The target is a rubrerythrin diiron-binding domain-containing protein from an Elusimicrobiota bacterium.

Target sequence: MELIAMAVVDEIADIRLYEHEAMLFRRKVIGGDRIGAMFERFAEEERAHHEALRGMASIDDLGKVSPGAPPRSDSLRETLRTHVERELRSIRTCEELLRKLTDAKQRLLVKGIMADEKDHLQAALKYLKRLRPF

Starting antibody Fv, numbered sequentially along each chain: VH: QVQLQQSGAELVKPGASVKLSCKASGYISTASFSYWVKQRPGQGLEWIGEIYSGNGNTNFNEKFKSKATLTVDKSSSTAYMQLSSLTSEDSAVYYCTRNSDRLYWGQGTLVTVSA VL: DIQMTQSPASLSVSVGETVTITCRASENIDNELAWYQQKQGKSPQLLVYAASNLADGVPSRFSGSGSGTQYSLKINSLQSEDFGSYYCQHYYGTVWTFGGGTKLEIK

The predicted pose of the binder on its target:
């Protein structure tokens, strides 16, 4: 199924994005080490998602898609906006997968991934809002 | 309470190298950025570069790429800067900083390069 | 590299006056700008980060403002302990830069 293969590729880009965000928080935010550690945990969760989804995807479908380049921005605000947009896309992909999947084990996996993506979205939105008003 | 304790003043000859240290006393995150700043007598501040203790990655102002080498020892919470091929232009106070739960500054290390 | 142009280079003022120091970046730095105070013989101390956020313990007579390429530090009702040097710094790109500094002298 091409949706699963696309989700596998998106997880790779999300891992890179979270690692970059963690670095930006640690680098640019006073006391940002705790926030950076949280985004590093998100990267580990995305890595687990990638491994699980890869086990569901066919080799042929994986060969039809390629990972996008991770965003290159030294702006924390721009990086968080990109993260929000990607999380919204990931959640929509999980919802579409759940409309199509019939296997109970695969459905439970996708529900767990979607719950994690929603938590990631809330964290990204929280810090994007905190960077806005000056 | 956390303090950054920098090594003592250095009097060195042209062409020599010196290794400055910056140790955190007290608790600080094991993965944090350290920054180094130069200030010549009566002059402003210059950003030298940074090192991330999580992976050892560095970034430098181009002016200092061949002059400064940054390392960290995570087990002792100590950052190091080695300055090589010293000239009189390297005579300055060197500050370390650490971004963790707050931004910490060391007291500075005076380096004097004199024949 | 992003250049920071800080002005004025020095300023003599009386206690009680209002002072404004400015920094211009050579390109947009997206409010990733800090202000530092350095008293003679001491390490720099953070006053403002993210263009307008006061660091903990900084008196409310200090304020930062600006966006894009133009930034300012304002000191209302100057006190005798405020003399010293002031520096802006951007932390936008991979390489960070300080402004040239402003020496504030009490007249």
């Amino acid at each position: 199924m091409e949706l699963i293969a696309m989700a596998v590729v998106d997880e790779i880009a999300d891992i890179r994005l979270y690692e970059h965000e963690a670095m930006l928080f640690r680098r640019k935010v006073i006391g940002g080490d705790r926030i950076g550690a949280m985004f590093e945990r998100f990267a580990e969760e995305e890595r687990a998602h990638h491994e699980a989804l890869r086990g569901m995807a066919s080799i042929d479908d994986l060969g039809k898609v390629s990972p996008g380049a991770p965003p290159r921005s030294d702006s924390l605000r721009e990086t968080l906006r990109t993260h929000v947009e990607r999380e919204l896309r990931s959640i929509r992909t999980c919802e579409e997968l759940l409309r199509k999947l019939t296997d109970a084990k695969q459905r439970l996996l996708v529900k767990g991934i979607m719950a994690d993506e929603k938590d990631h979205l809330q964290a990204a939105l929280k810090y994007l809002k905190r960077l806005r008003p000056f | 309470q956390v303090q950054l304790q920098q090594s003592g003043a250095e009097l060195v000859k042209p062409g020599a190298s010196v290794k400055l240290s910056c140790k955190a006393s007290g608790y600080i995150s094991t993965a944090s950025f350290s920054y180094w700043v130069k200030q010549r007598p009566g002059q402003g501040l210059e950003w030298i570069g940074e090192i991330y203790s999580g992976n050892g990655n560095t970034n430098f102002n181009e002016k200092f790429k061949s002059k400064a080498t940054l390392t960290v020892d995570k087990s002792s919470s100590t950052a190091y800067m080695q300055l090589s091929s010293l000239t009189s232009e390297d005579s300055a106070v060197y500050y370390c900083t650490r971004n963790s739960d707050r931004l910490y500054w060391g007291q500075g290390t005076l380096v004097t390069v004199s024949a | 590299d992003i250049q920071m142009t800080q002005s004025p280079a020095s300023l003599s003022v009386s206690v009680g006056e209002t002072v404004t120091i400015t920094c211009r970046a050579s390109e947009n730095i997206d409010n990733e700008l800090a202000w530092y105070q350095q008293k003679q013989g001491k390490s720099p101390q953070l006053l403002v980060y993210a263009a307008s956020n006061l660091a903990d313990g900084v008196p409310s007579r200090f304020s930062g403002s600006g966006s894009g390429t133009q930034y300012s530090l304002k000191i209302n009702s100057l006190q005798s302990e405020d003399f010293g040097s002031y520096y802006c710094q951007h932390y936008y790109g991979t390489v960070w830069t300080f402004g040239g500094g402003t020496k504030l002298e009490i007249k």

Every structure here is predicted, and every binding outcome is computed from those models rather than measured.

What heavy-chain S29Y/A31H/S100R with light-chain W96K does, basically, is reduce predicted binding. In the parent sequence, light-chain Trp96 lies against target Arg27, while heavy-chain Ala31 and Ser100 hydrogen-bond through their backbones to target Arg26 and Gly31. The mutant cannot be placed reliably, but added positive charge plausibly suits this basic patch poorly.

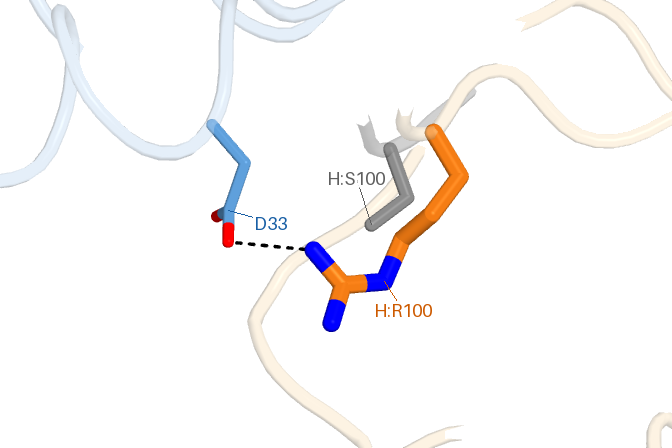
Heavy-chain S100R near target Asp33, with the old side chain gray, the new one orange and the target blue. Throughout, dashed lines are the polar contacts of just the one model drawn; a bond that most other predictions lack is treated as absent in the text.

The mutant with heavy-chain Y52E and light-chain E32Q/Y92N/W96D is set against the parent sequence, and its predicted binding is far inferior. It gives up the light-chain Glu32 salt bridge to target Lys28, along with aromatic contacts to target Arg26, Arg27 and Ser75. No dependable complex emerges, and these losses cannot be separated.

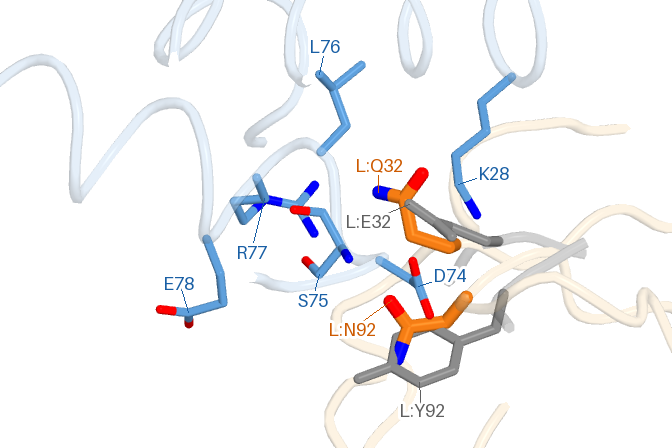
Light-chain E32Q/Y92N with target Lys28 and Asp74 through Glu78.

With heavy-chain S29Q/N99W and light-chain D30A/E32Q, modelled engagement with the target fades sharply. Heavy-chain Asn99 normally hydrogen-bonds to the target backbone at Arg26 and Val29, where tryptophan may be too large. The light-chain swaps also remove the acids paired with target Arg77 and Lys28. The new contacts are uncertain.

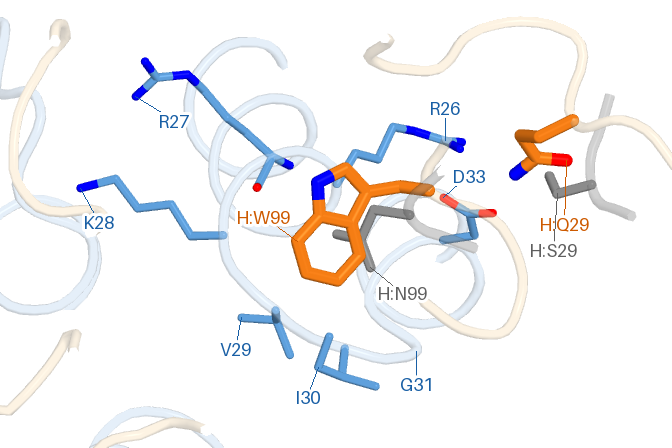
Heavy-chain S29Q/N99W with target Arg26 through Gly31 and Asp33.

What heavy-chain Y52I with light-chain V95L does is lower expected binding, leaving no convincing bound arrangement. Heavy-chain Tyr52 offers target Arg26 both a flat ring and a hydrogen bond, and isoleucine supplies neither. Light-chain Val95 only grazes target Arg27, so the tyrosine seems the more important loss.

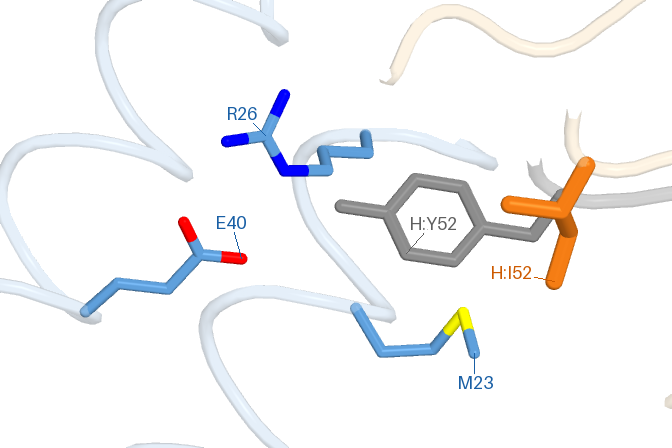
Heavy-chain Y52I with target Met23, Arg26 and Glu40.

Set against the parent sequence, heavy-chain G54Y with light-chain N31G is predicted to be superior. Neither original residue has a stable contact. Now heavy-chain Tyr54 brushes target Glu19 and Glu40, and light-chain Gly31 brushes target Phe134. The benefit may be indirect: heavy-chain Ala31 and Tyr52 gain packing against target Arg26 and Met23, respectively, and light-chain Asp30 escapes the like charge of target Glu78. Both swaps are carried forward.

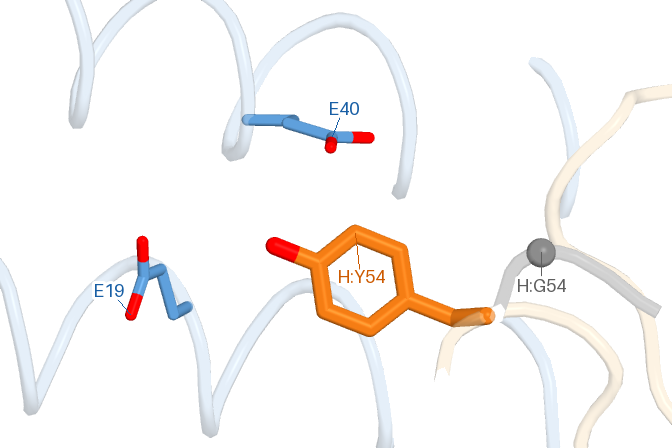
Heavy-chain G54Y with target Glu19 and Glu40.

With heavy-chain S29N/R102M and light-chain Y49S/G93Q, modelled engagement remains about steady. Light-chain Ser49 loses most of the tyrosine's contact with target Ile30, which heavy-chain residue 102 still only skims. Perhaps in compensation, heavy-chain Asn29 settles against target Asp33 and light-chain Thr94 hydrogen-bonds to target Asp74. Light-chain Gln93 keeps glycine's backbone bond to target Arg27. The parent sequence stays.

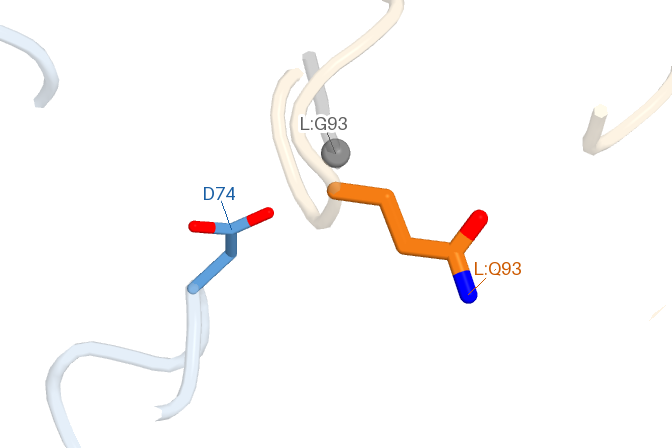
Light-chain G93Q with target Asp74.

What heavy-chain S29I/Y52L/L103N with light-chain W96R does is greatly reduce predicted binding. Without a trustworthy complex, only the old contacts offer clues. The heavy chain loses its tyrosine against target Met23 and Arg26 and turns polar beside hydrophobic target Ile30, while light-chain Arg96 would face a like charge in target Arg27.

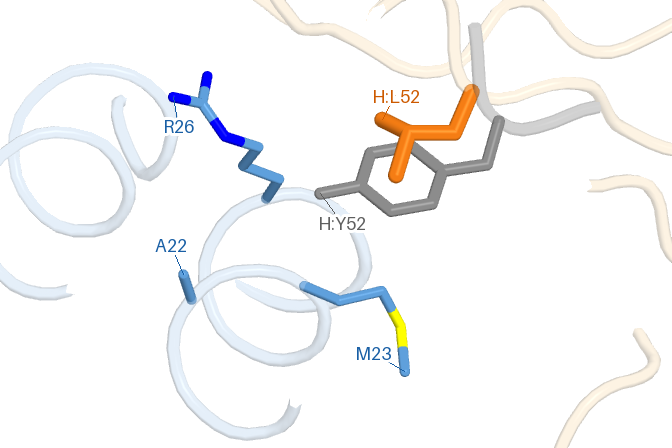
Heavy-chain Y52L with target Ala22, Met23 and Arg26.

The mutant with heavy-chain F33A/Y35F/Y52F and light-chain D30S is compared with the parent sequence, and its computed binding is about the same. Heavy-chain Ala33 loses most of the ring's packing, the tyrosine hydrogen bonds to target Arg26 and Arg27 disappear, and so does the salt bridge to target Arg77. However, heavy-chain Phe52 covers target Met23, Arg26 and Arg27, heavy-chain Tyr54 meets target Arg26, and new backbone bonds reach target Lys28 and Asp33. These gains may offset the losses. The swaps are not kept.

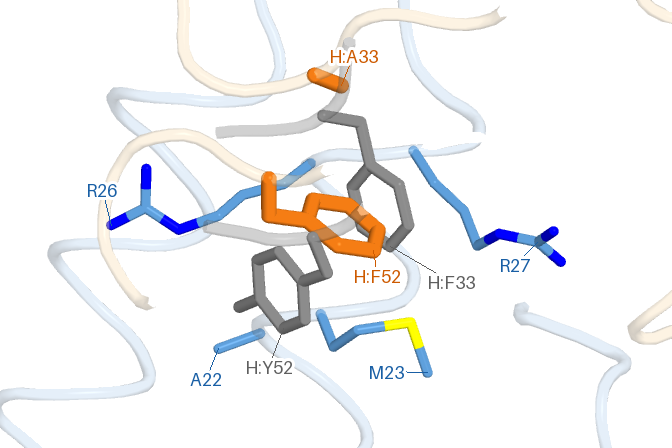
Heavy-chain F33A/Y52F with target Ala22, Met23, Arg26 and Arg27.

With heavy-chain S29H/F33D/S100Y/R102A, predicted engagement fades steeply, and the mutant's placement is unresolved. Heavy-chain Phe33 normally spans target Met23, Arg26 and Arg27. Since alanine is tolerated there in the previous mutant, ring loss alone is an incomplete explanation. Burying an aspartate, or disturbing the heavy-chain Ser100 backbone bond to target Gly31, may matter more.

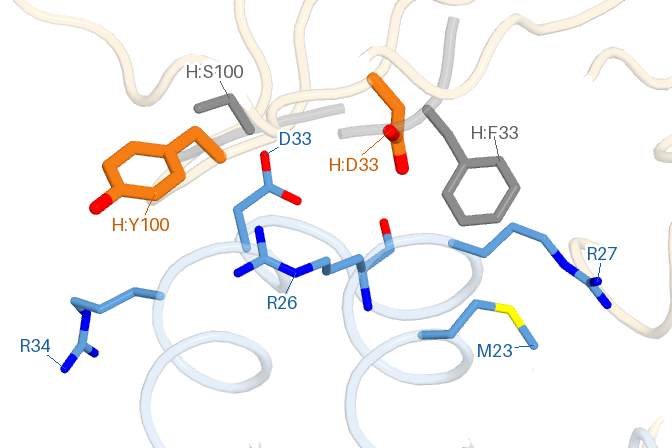
Heavy-chain F33D/S100Y with target Met23, Arg26, Arg27, Asp33 and Arg34.

What heavy-chain A31W/N99Y/S100N/D101N does, basically, is cut expected binding severely. Heavy-chain Ala31, Asn99 and Ser100 are small residues that hydrogen-bond along the target from Arg26 to Gly31. Large rings may prevent that close approach, although no reliable structure is available to show it.

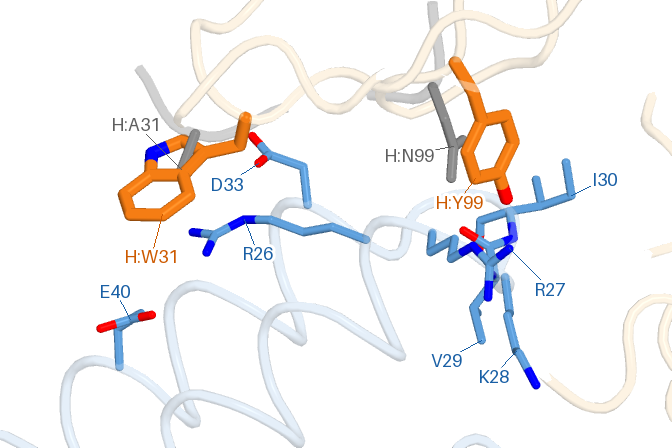
Heavy-chain A31W/N99Y with target Arg26 through Ile30, Asp33 and Glu40.

Against the parent sequence, heavy-chain F33Y/Y52S/N99F/S100E is predicted to be far inferior, with no settled binding geometry. Two earlier suspects recur: the heavy chain loses its position 52 ring against target Arg26, and it gains a ring at position 99, close to the target backbone.

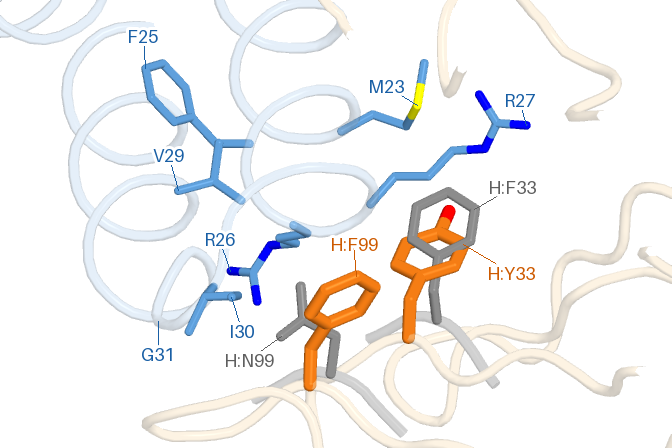
Heavy-chain F33Y/N99F with target Met23, Phe25 through Arg27, and Val29 through Gly31.

With heavy-chain N99L/L103W and light-chain S52I/T94L, modelled engagement intensifies. Heavy-chain Leu99 trades asparagine's hydrogen bonds for packing along target Lys28, Val29 and Ile30, suggesting that this largely nonpolar stretch welcomes a hydrophobic side chain smaller than a ring. Heavy-chain Trp103 takes over leucine's contact with target Ile30. Light-chain Ile52 newly reaches target Pro133, and light-chain Leu94 retains the backbone bond to target Arg27. All four swaps enter the parent sequence.

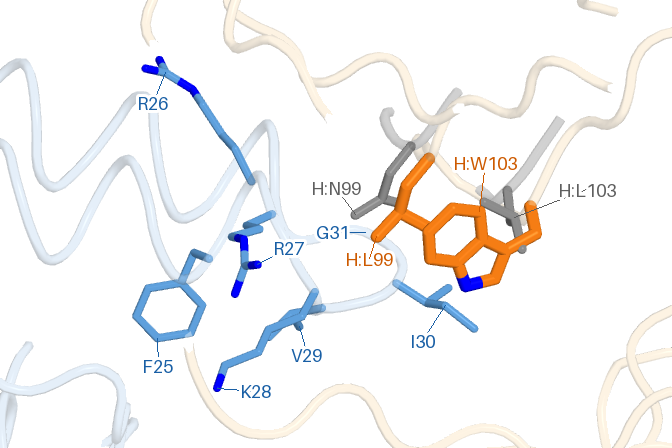
Heavy-chain N99L/L103W with target Phe25 through Gly31.

What heavy-chain S34A/S53A/R102G with light-chain G93S does is boost predicted binding. Contacts at the swapped positions do not explain it, as they are unchanged. Elsewhere, light-chain Ile52 meets target Arg132, and light-chain Tyr92 and Leu94 gain backbone bonds to target Lys28 and Asp74, so the loops may be settling differently. These swaps are kept.

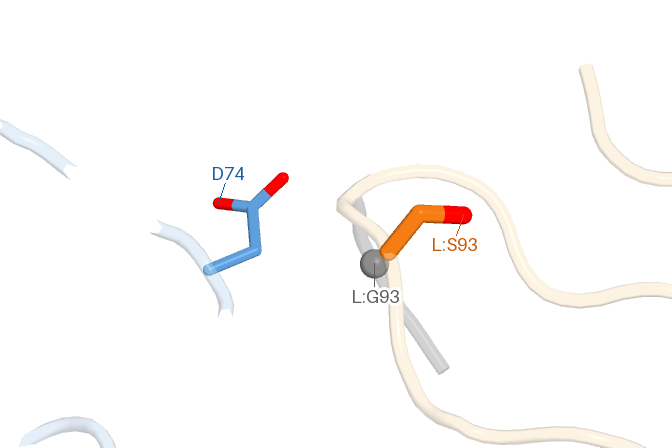
Light-chain G93S with target Asp74.

The mutant with heavy-chain Y35Q/W103Y and light-chain Y92W/W96E is set against the parent sequence, and its computed binding is inferior. Light-chain Glu96 gains a salt bridge to target Arg27, light-chain Trp92 extends its packing to target Asp74, and heavy-chain Tyr103 still covers target Ile30. Apparently this does not repay the loss of the light-chain Trp96 ring, the heavy-chain Tyr35 bond to the target Arg27 backbone, and the contact with target Arg132.

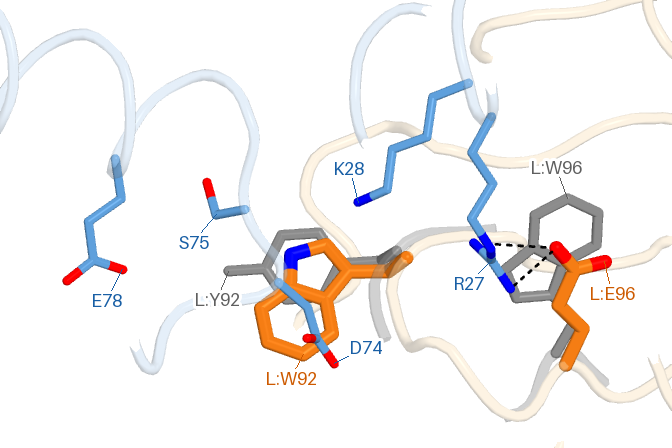
Light-chain Y92W/W96E with target Arg27, Lys28, Asp74, Ser75 and Glu78.

With heavy-chain Y54G and light-chain I52S/S93G/L94T, all returns to starting residues, predicted engagement fades. Packing against target Glu40 and Arg132 goes with the larger side chains, and heavy-chain Tyr52 and Trp103 slip off target Met23 and Ile30. New light-chain hydrogen bonds to target Asp74, Ser75 and Leu76 seem insufficient to compensate.

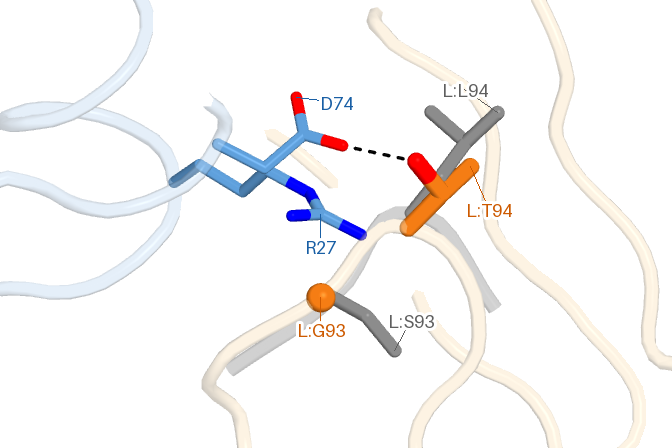
Light-chain S93G/L94T with target Arg27 and Asp74.

What heavy-chain L99N/W103L does, basically, is reduce predicted binding. Heavy-chain Asn99 hydrogen-bonds to the target backbone again, but leucine's packing along target Lys28 through Ile30 is gone, as is the heavy-chain Ser100 bond to target Gly31. Heavy-chain Leu103 still touches target Ile30. This reversal supports heavy-chain Leu99 and Trp103 as a pair, without separating their contributions.

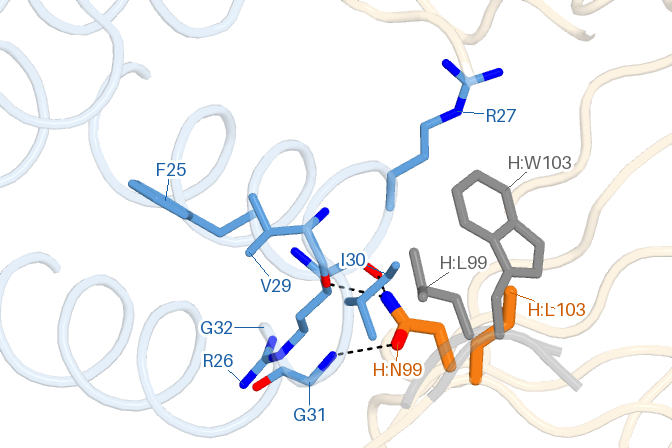
Heavy-chain L99N/W103L with target Phe25 through Arg27 and Val29 through Gly32.

The best design carries heavy-chain S34A/S53A/G54Y/N99L/R102G/L103W and light-chain N31G/S52I/G93S/T94L. Its predicted binding is far better than the starting design's, with moderate confidence in the modelled interface.

Final sequence: VH: QVQLQQSGAELVKPGASVKLSCKASGYISTASFAYWVKQRPGQGLEWIGEIYAYNGNTNFNEKFKSKATLTVDKSSSTAYMQLSSLTSEDSAVYYCTRLSDGWYWGQGTLVTVSA VL: DIQMTQSPASLSVSVGETVTITCRASENIDGELAWYQQKQGKSPQLLVYAAINLADGVPSRFSGSGSGTQYSLKINSLQSEDFGSYYCQHYYSLVWTFGGGTKLEIK

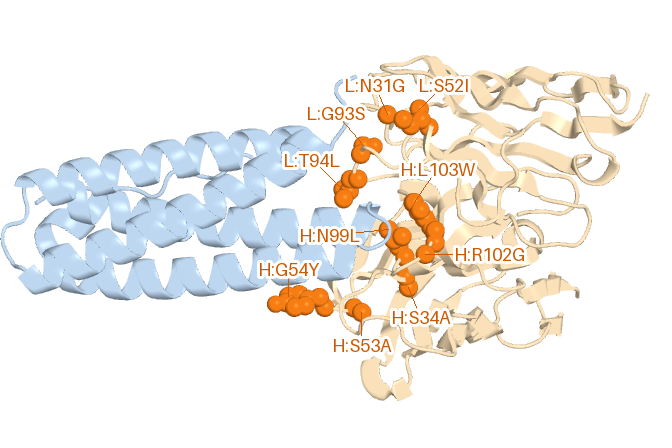
The whole final complex, with the target pale blue, the binder pale orange and side chains that differ from the start as orange spheres.

The predictions favor a binder that wraps the target from Met23 to Gly31. Around target Met23, Arg26 and Arg27, they favor aromatic side chains, especially at heavy-chain 52 and light-chain 96, supported by the more negotiable heavy-chain Phe33 and Tyr35. Heavy-chain Glu50 and light-chain Glu32 supply countercharges for target Arg27 and Lys28. Along target Val29 and Ile30, the preference is hydrophobic packing from heavy-chain Leu99 and Trp103. Heavy-chain Ser100 and light-chain 92 through 94 contribute backbone hydrogen bonds, while heavy-chain Tyr54 and light-chain Ile52 appear to help at the rim.

The changes to avoid, each inferred from mutants with several swaps, are a ring at heavy-chain 99, a nonaromatic residue at heavy-chain 52, larger residues at heavy-chain 31 or 100, either charge at light-chain 96, and loss of the acid at light-chain 32. On this surface, an extra salt bridge or hydrogen bond is not predicted to make up reliably for lost packing.